The site on this DUF1858 domain-containing protein from Deferribacterales poses a mixed chemical problem. Its largely helical surface sets exposed hydrophobic side chains among glutamates, lysines and an arginine, so a binder has to cover nonpolar patches without burying unpaired charges.

Target sequence: MKISKDMIIVDVLRKYPKVVEVFEKFNMGCVSCLGVQNESIEKGCMMHGINPDELINELEKFINENY

Starting antibody Fv: VH: QVQLPESGPRLVKPSETLSLTCSVSGESDPDSVYHMTWIRQHPGKGLEWIGNIFEGGTTNYSPSLKTRLTISIDTSKNQFYLRLNSATAADTAVYYCARADYIWVGDEGLVLVMDVWGQGTTVTVSS VL: DIVMTQSPLSLPVTPGEPASISCRSSQSLEIAEGYNSLDWYLQKPGQSPQLLIYLASNRFSGVPDRFSGSGSGTYFTLKISRVEAEDVGVYYCMQDYQRPPTFGQGTKVEIK

All structures and outcomes here are computed, and none has been checked by experiment. Binder residues carry H: (heavy) or L: (light), target residues have no prefix, and numbering is sequential along each chain. Each variant is built on and compared with the current lead, initially the starting Fv.

## Variant 1

H:F54Y/H:G56N alters CDR-H2, where H:Phe54 rests on Glu21 and Glu24 and the H:Gly56 backbone hydrogen-bonds to Glu21. The pair is strongly disfavored by the calculation. No reliable complex emerges, so contacts cannot show which change is responsible.

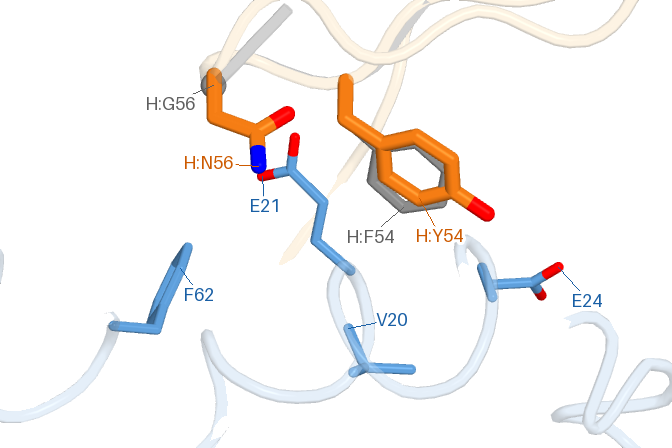
H:F54Y/H:G56N laid onto the lead's pose near Glu21 and Glu24, with old side chains gray, new ones orange and target residues blue. In every panel, a dashed line is a polar contact in that particular model; a bond that most other predictions lack is treated as absent in the text.

## Variant 2

H:V33N/H:V111N replaces two valines: H:Val33 touches Pro17 and Lys18, and H:Val111 touches Leu34. The calculation heavily disfavors this variant and cannot place it with confidence. Amides are costly to strip of water and probably suit these largely nonpolar contacts poorly.

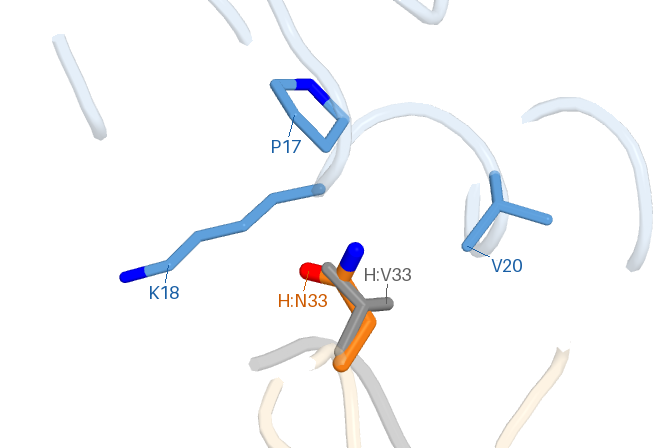
H:V33N superposed on the lead's pose beside Pro17, Lys18 and Val20.

## Variant 3

H:G57A/H:L110M changes two residues with backbone hydrogen bonds, H:Gly57 to Glu21 and H:Leu110 to Gln37. The leucine also lies against Leu13. The result is disfavored.

H:Met110 keeps both contacts, but Glu21 loses its bonds to the backbone at H:56, H:57 and H:58, while H:Asp31 gains a salt bridge to Lys18. Alanine may distort a turn that needs glycine's flexibility.

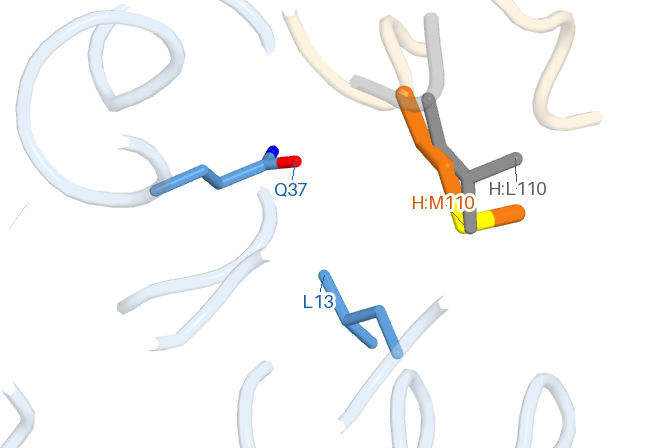
H:L110M with Leu13 and Gln37.

## Variant 4

L:I31V/L:Y35G shortens two CDR-L1 side chains that meet Leu34. L:Ile31 also touches Ser32 and shares a backbone hydrogen bond with Gly35. This variant is disfavored by a wide margin and yields no dependable binding geometry. Lost cover over Leu34 is a plausible cause.

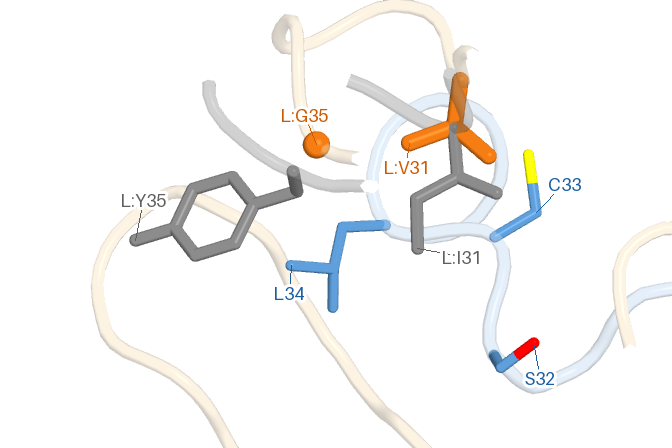
L:I31V/L:Y35G overlaid on the lead's pose near Ser32, Cys33 and Leu34.

## Variant 5

H:F54R/H:G56L replaces the ring over Glu21 and Glu24 and a glycine bonded to Glu21. The calculation disfavors it.

H:Arg54 forms a salt bridge with Glu24 and H:Leu56 touches Glu21, but all three backbone bonds to Glu21 disappear, and H:Glu55 comes close to that like charge. The new ion pair apparently cannot make up for this.

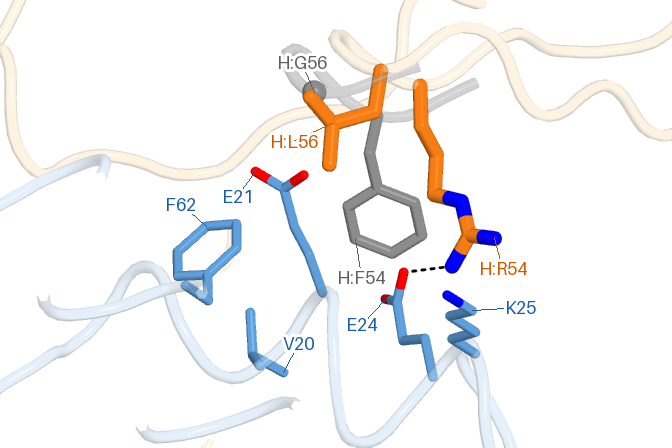
H:F54R/H:G56L among Glu21, Glu24, Lys25 and Phe62.

## Variant 6

H:L112F/L:Y97K involves H:Leu112, which has no steady target contact, and L:Tyr97, which grazes Cys30. The pair is favored by the calculation and becomes the current lead.

H:Phe112 reaches Val20 and H:Val105 meets Leu34, while L:Lys97 finds no lasting partner. H:Tyr102 gives up Val20 and Glu24, and H:Trp104 leaves Val10. The added hydrophobic packing may outweigh those losses, though neither change is tested alone.

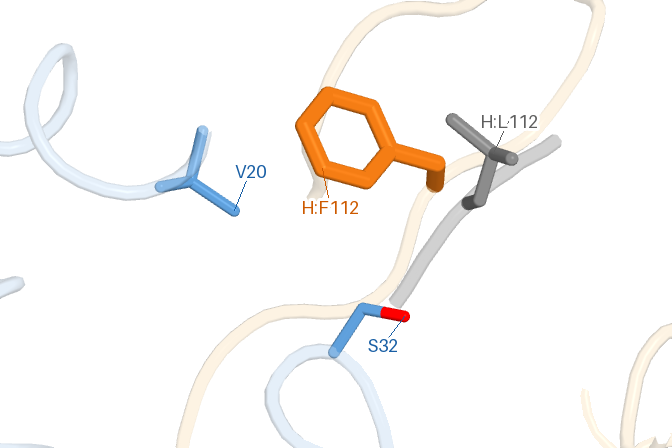
H:L112F with Val20 and Ser32.

## Variant 7

In H:P30I/H:Y102D, the outgoing proline brushes Lys18 and the tyrosine lies on Pro17. The variant is sharply disfavored, with no trustworthy pose. A carboxylate near a nonpolar patch, or the loss of proline's rigidity, could be responsible.

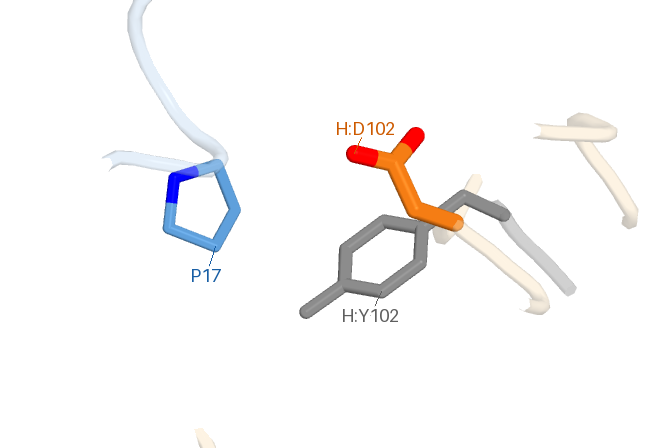
H:Y102D beside Pro17.

## Variant 8

H:F54H/L:R99N exchanges the ring on Glu21 and Glu24 and removes the salt bridge from L:Arg99 to Glu24. The calculation has no clear preference, so the lead stays.

H:His54 covers both glutamates, suggesting that another flat ring can serve. L:Asn99 makes no stable contact, and CDR-H3 packing shifts, with H:Tyr102 replacing H:Phe112 on Val20.

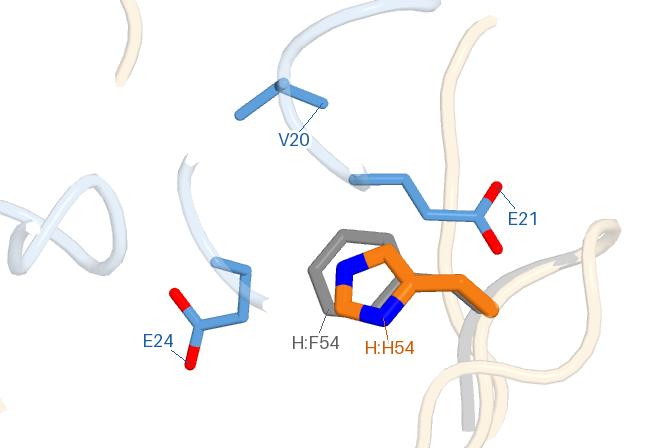
H:F54H with Val20, Glu21 and Glu24.

## Variant 9

H:G56R/H:L110M alters residues whose backbones bond to Glu21 and Gln37, respectively. The calculation favors the variant, and both changes are carried forward.

Both bonds survive, while H:Arg56 adds packing against Glu21 and Phe62 and H:Met110 reaches Pro17. These long, flexible side chains seem to enlarge the interface without disturbing its backbone anchors. Their separate contributions are unknown.

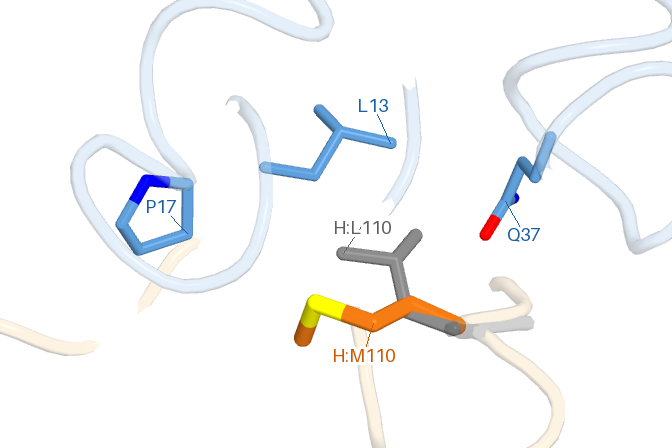
H:L110M with Leu13, Pro17 and Gln37.

## Variant 10

H:D101T/L:D96N neutralizes two aspartates that lack persistent target contacts. It is neither favored nor disfavored, and is not kept. The replacements also stay clear of the target, which probably explains the indifference.

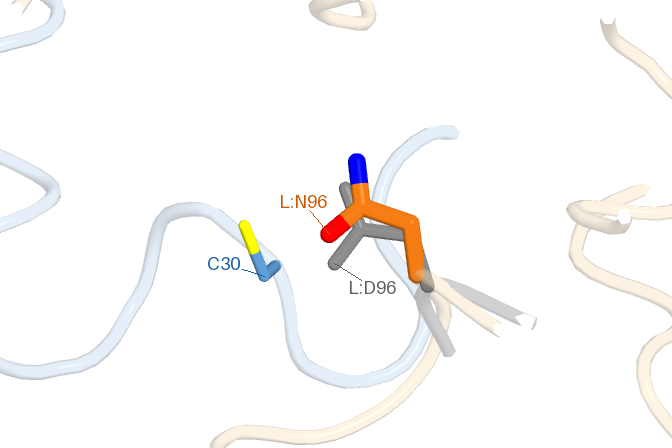
L:D96N shown with Cys30.

## Variant 11

H:R56K/L:R99D replaces the arginine on Glu21 and Phe62 and the arginine paired with Glu24. It comes out level with the current lead, which stands.

H:Lys56 preserves the contacts and adds a hydrogen bond to Asn66, whereas L:Asp99 disengages. The Glu24 salt bridge again looks dispensable, although compensation is possible.

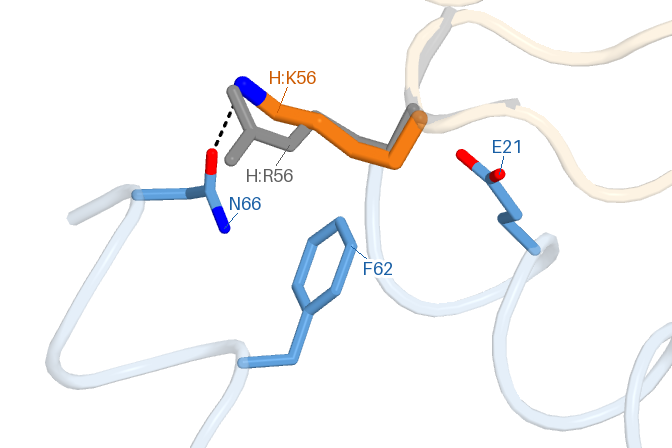
H:R56K with Glu21, Phe62 and Asn66.

## Variant 12

H:F54Q/H:E55K removes the ring over Glu21 and Glu24 and reverses the charge of H:Glu55, now paired with Lys18. This combination is disfavored by the calculation.

H:Gln54 touches Glu21 and hydrogen-bonds to Glu24, but H:Lys55 only skims Glu21. The Lys18 salt bridge and all three backbone bonds to Glu21 are lost, which likely accounts for the decline.

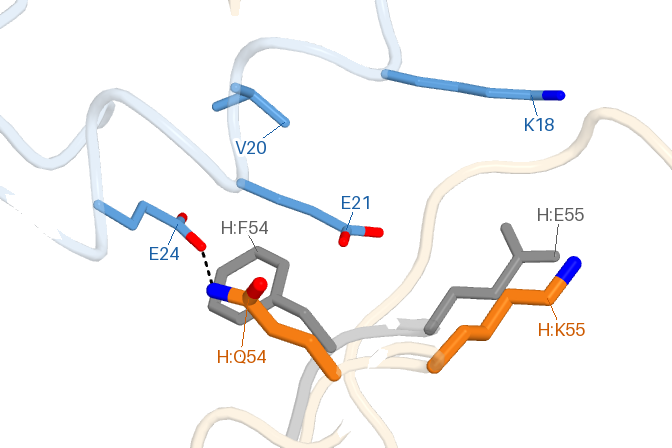
H:F54Q/H:E55K near Lys18, Glu21 and Glu24.

## Variant 13

H:N60H/H:W104Y changes an asparagine at the fringe of Glu24 and a tryptophan lying against Arg14. The computed outcome is essentially unchanged, and the lead is retained.

H:His60 bonds to the Glu24 backbone and L:Ile31 regains Ser32 and Gly35, but H:Tyr104 hardly reaches Arg14. Gains and losses may cancel.

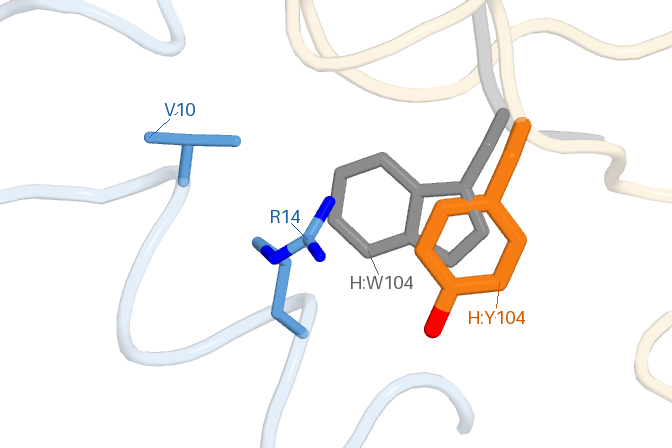
H:W104Y with Val10 and Arg14.

## Variant 14

H:Y102S/H:V111I shrinks a tyrosine that by now only grazes Pro17 and enlarges a valine on Leu34. Favored by the calculation, it becomes the current lead.

H:Ser102 has no regular target contact, H:Ile111 stays on Leu34, and the L:Ile31 backbone bond to Gly35 returns. Isoleucine may fit more snugly, or dropping an underused ring may let the loops settle.

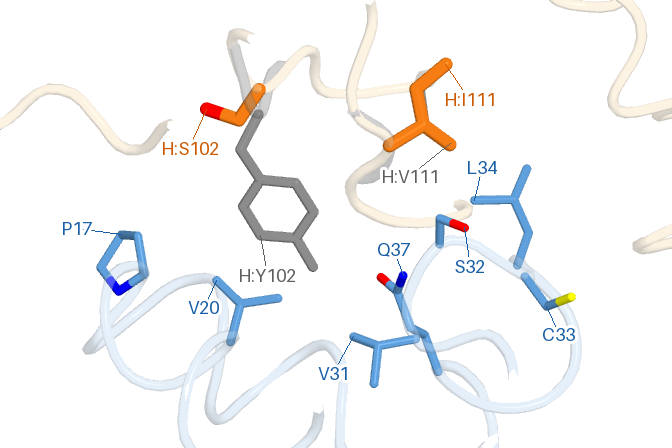
H:Y102S/H:V111I with Pro17, Val20, Leu34 and nearby target residues.

## Variant 15

H:S32A/L:D96N replaces a serine in marginal contact with Lys18 and an aspartate with no target partner. The calculation is indifferent, and neither change is adopted.

H:Ala32 remains marginal, L:Asn96 brushes Val31 and Ser32, and H:Asp107 gains a backbone bond to Arg14. These additions seem too small to matter.

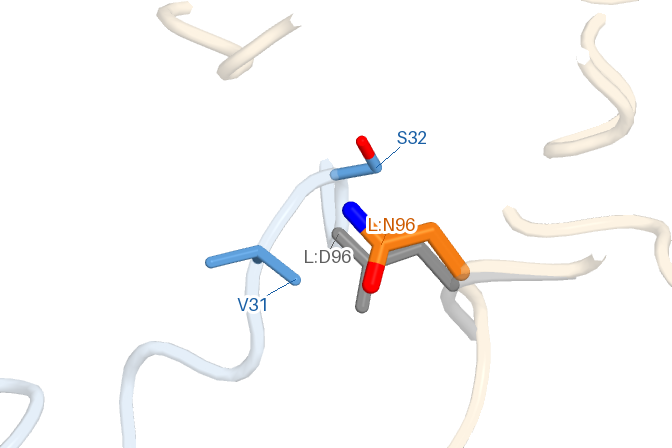
L:D96N beside Val31 and Ser32.

## Variant 16

L:E33P/L:D96N removes two acidic side chains, neither in steady contact with the target. The result is a near tie, leaving the lead in place. L:Pro33 stays unengaged, while L:Asn96 settles against Val31 and H:Ile111 against Ser32, apparently to little effect.

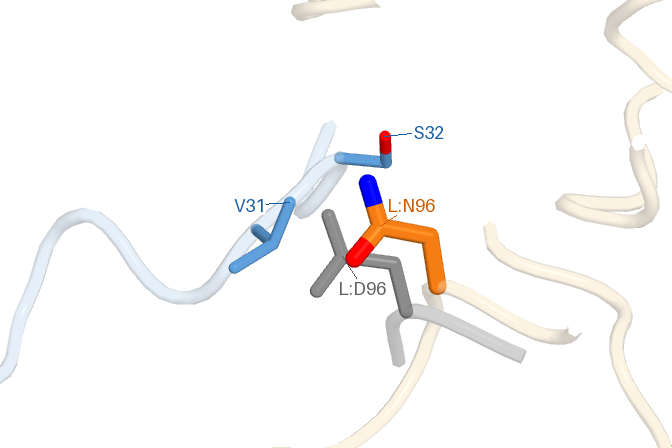
L:D96N with Val31 and Ser32.

## Variant 17

H:W104E/L:Y35I replaces the tryptophan spanning Leu13 and Arg14 and the tyrosine on Leu34. The calculation disfavors the pair.

L:Ile35 still meets Leu34, but H:Glu104 holds no contact, despite a charge complementary to Arg14. A backbone bond to Arg14 also shifts from H:Gly106 to H:Asp107. Loss of the broad indole surface is the likelier cause.

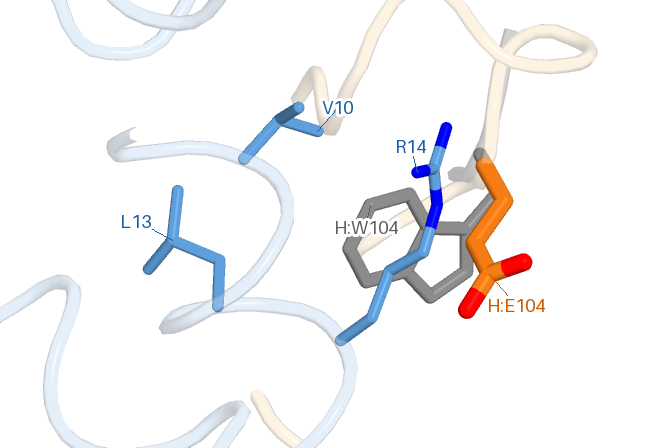
H:W104E with Val10, Leu13 and Arg14.

## The resulting design

Variant 14 is the best overall and is strongly favored over the start, with a confidently predicted interface. It carries H:G56R/H:Y102S/H:L110M/H:V111I/H:L112F/L:Y97K.

Final sequence: VH: QVQLPESGPRLVKPSETLSLTCSVSGESDPDSVYHMTWIRQHPGKGLEWIGNIFERGTTNYSPSLKTRLTISIDTSKNQFYLRLNSATAADTAVYYCARADSIWVGDEGMIFVMDVWGQGTTVTVSS VL: DIVMTQSPLSLPVTPGEPASISCRSSQSLEIAEGYNSLDWYLQKPGQSPQLLIYLASNRFSGVPDRFSGSGSGTYFTLKISRVEAEDVGVYYCMQDKQRPPTFGQGTKVEIK

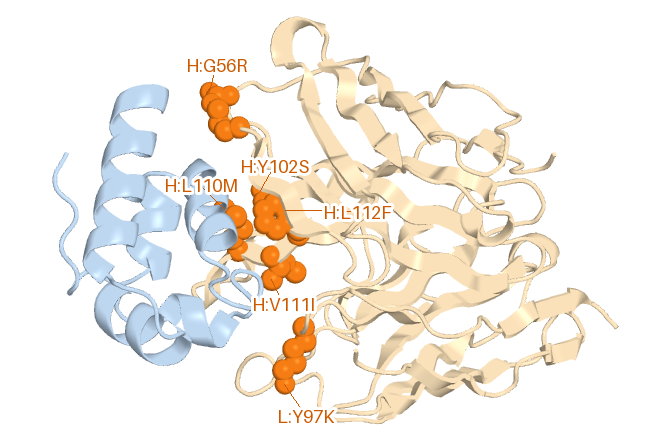
The final complex, with the target pale blue, the binder pale orange and side chains that differ from the start as orange spheres.

Because changes come in pairs, preferences at single positions are inferences. The predictions favor a CDR-H2 that holds Glu21 through the backbone of H:56 to H:58. That arrangement goes with phenylalanine or histidine at H:54, glutamate at H:55 facing Lys18, arginine or lysine at H:56 reaching Phe62, and glycine at H:57.

They also favor broad nonpolar cover: H:Val33, H:Met110 and H:Phe112 over Pro17 and Val20, a large aromatic at H:104 against Leu13 and Arg14, and H:Val105, H:Ile111, L:Ile31 and L:Tyr35 around Leu34. H:Asp107 supplies a countercharge for Arg14, while L:96 and L:99 appear tolerant of substitution.

The changes to avoid are those that put polar groups on the hydrophobic contacts, strip cover from Leu34, or trade the backbone bonds to Glu21 for a new side-chain interaction.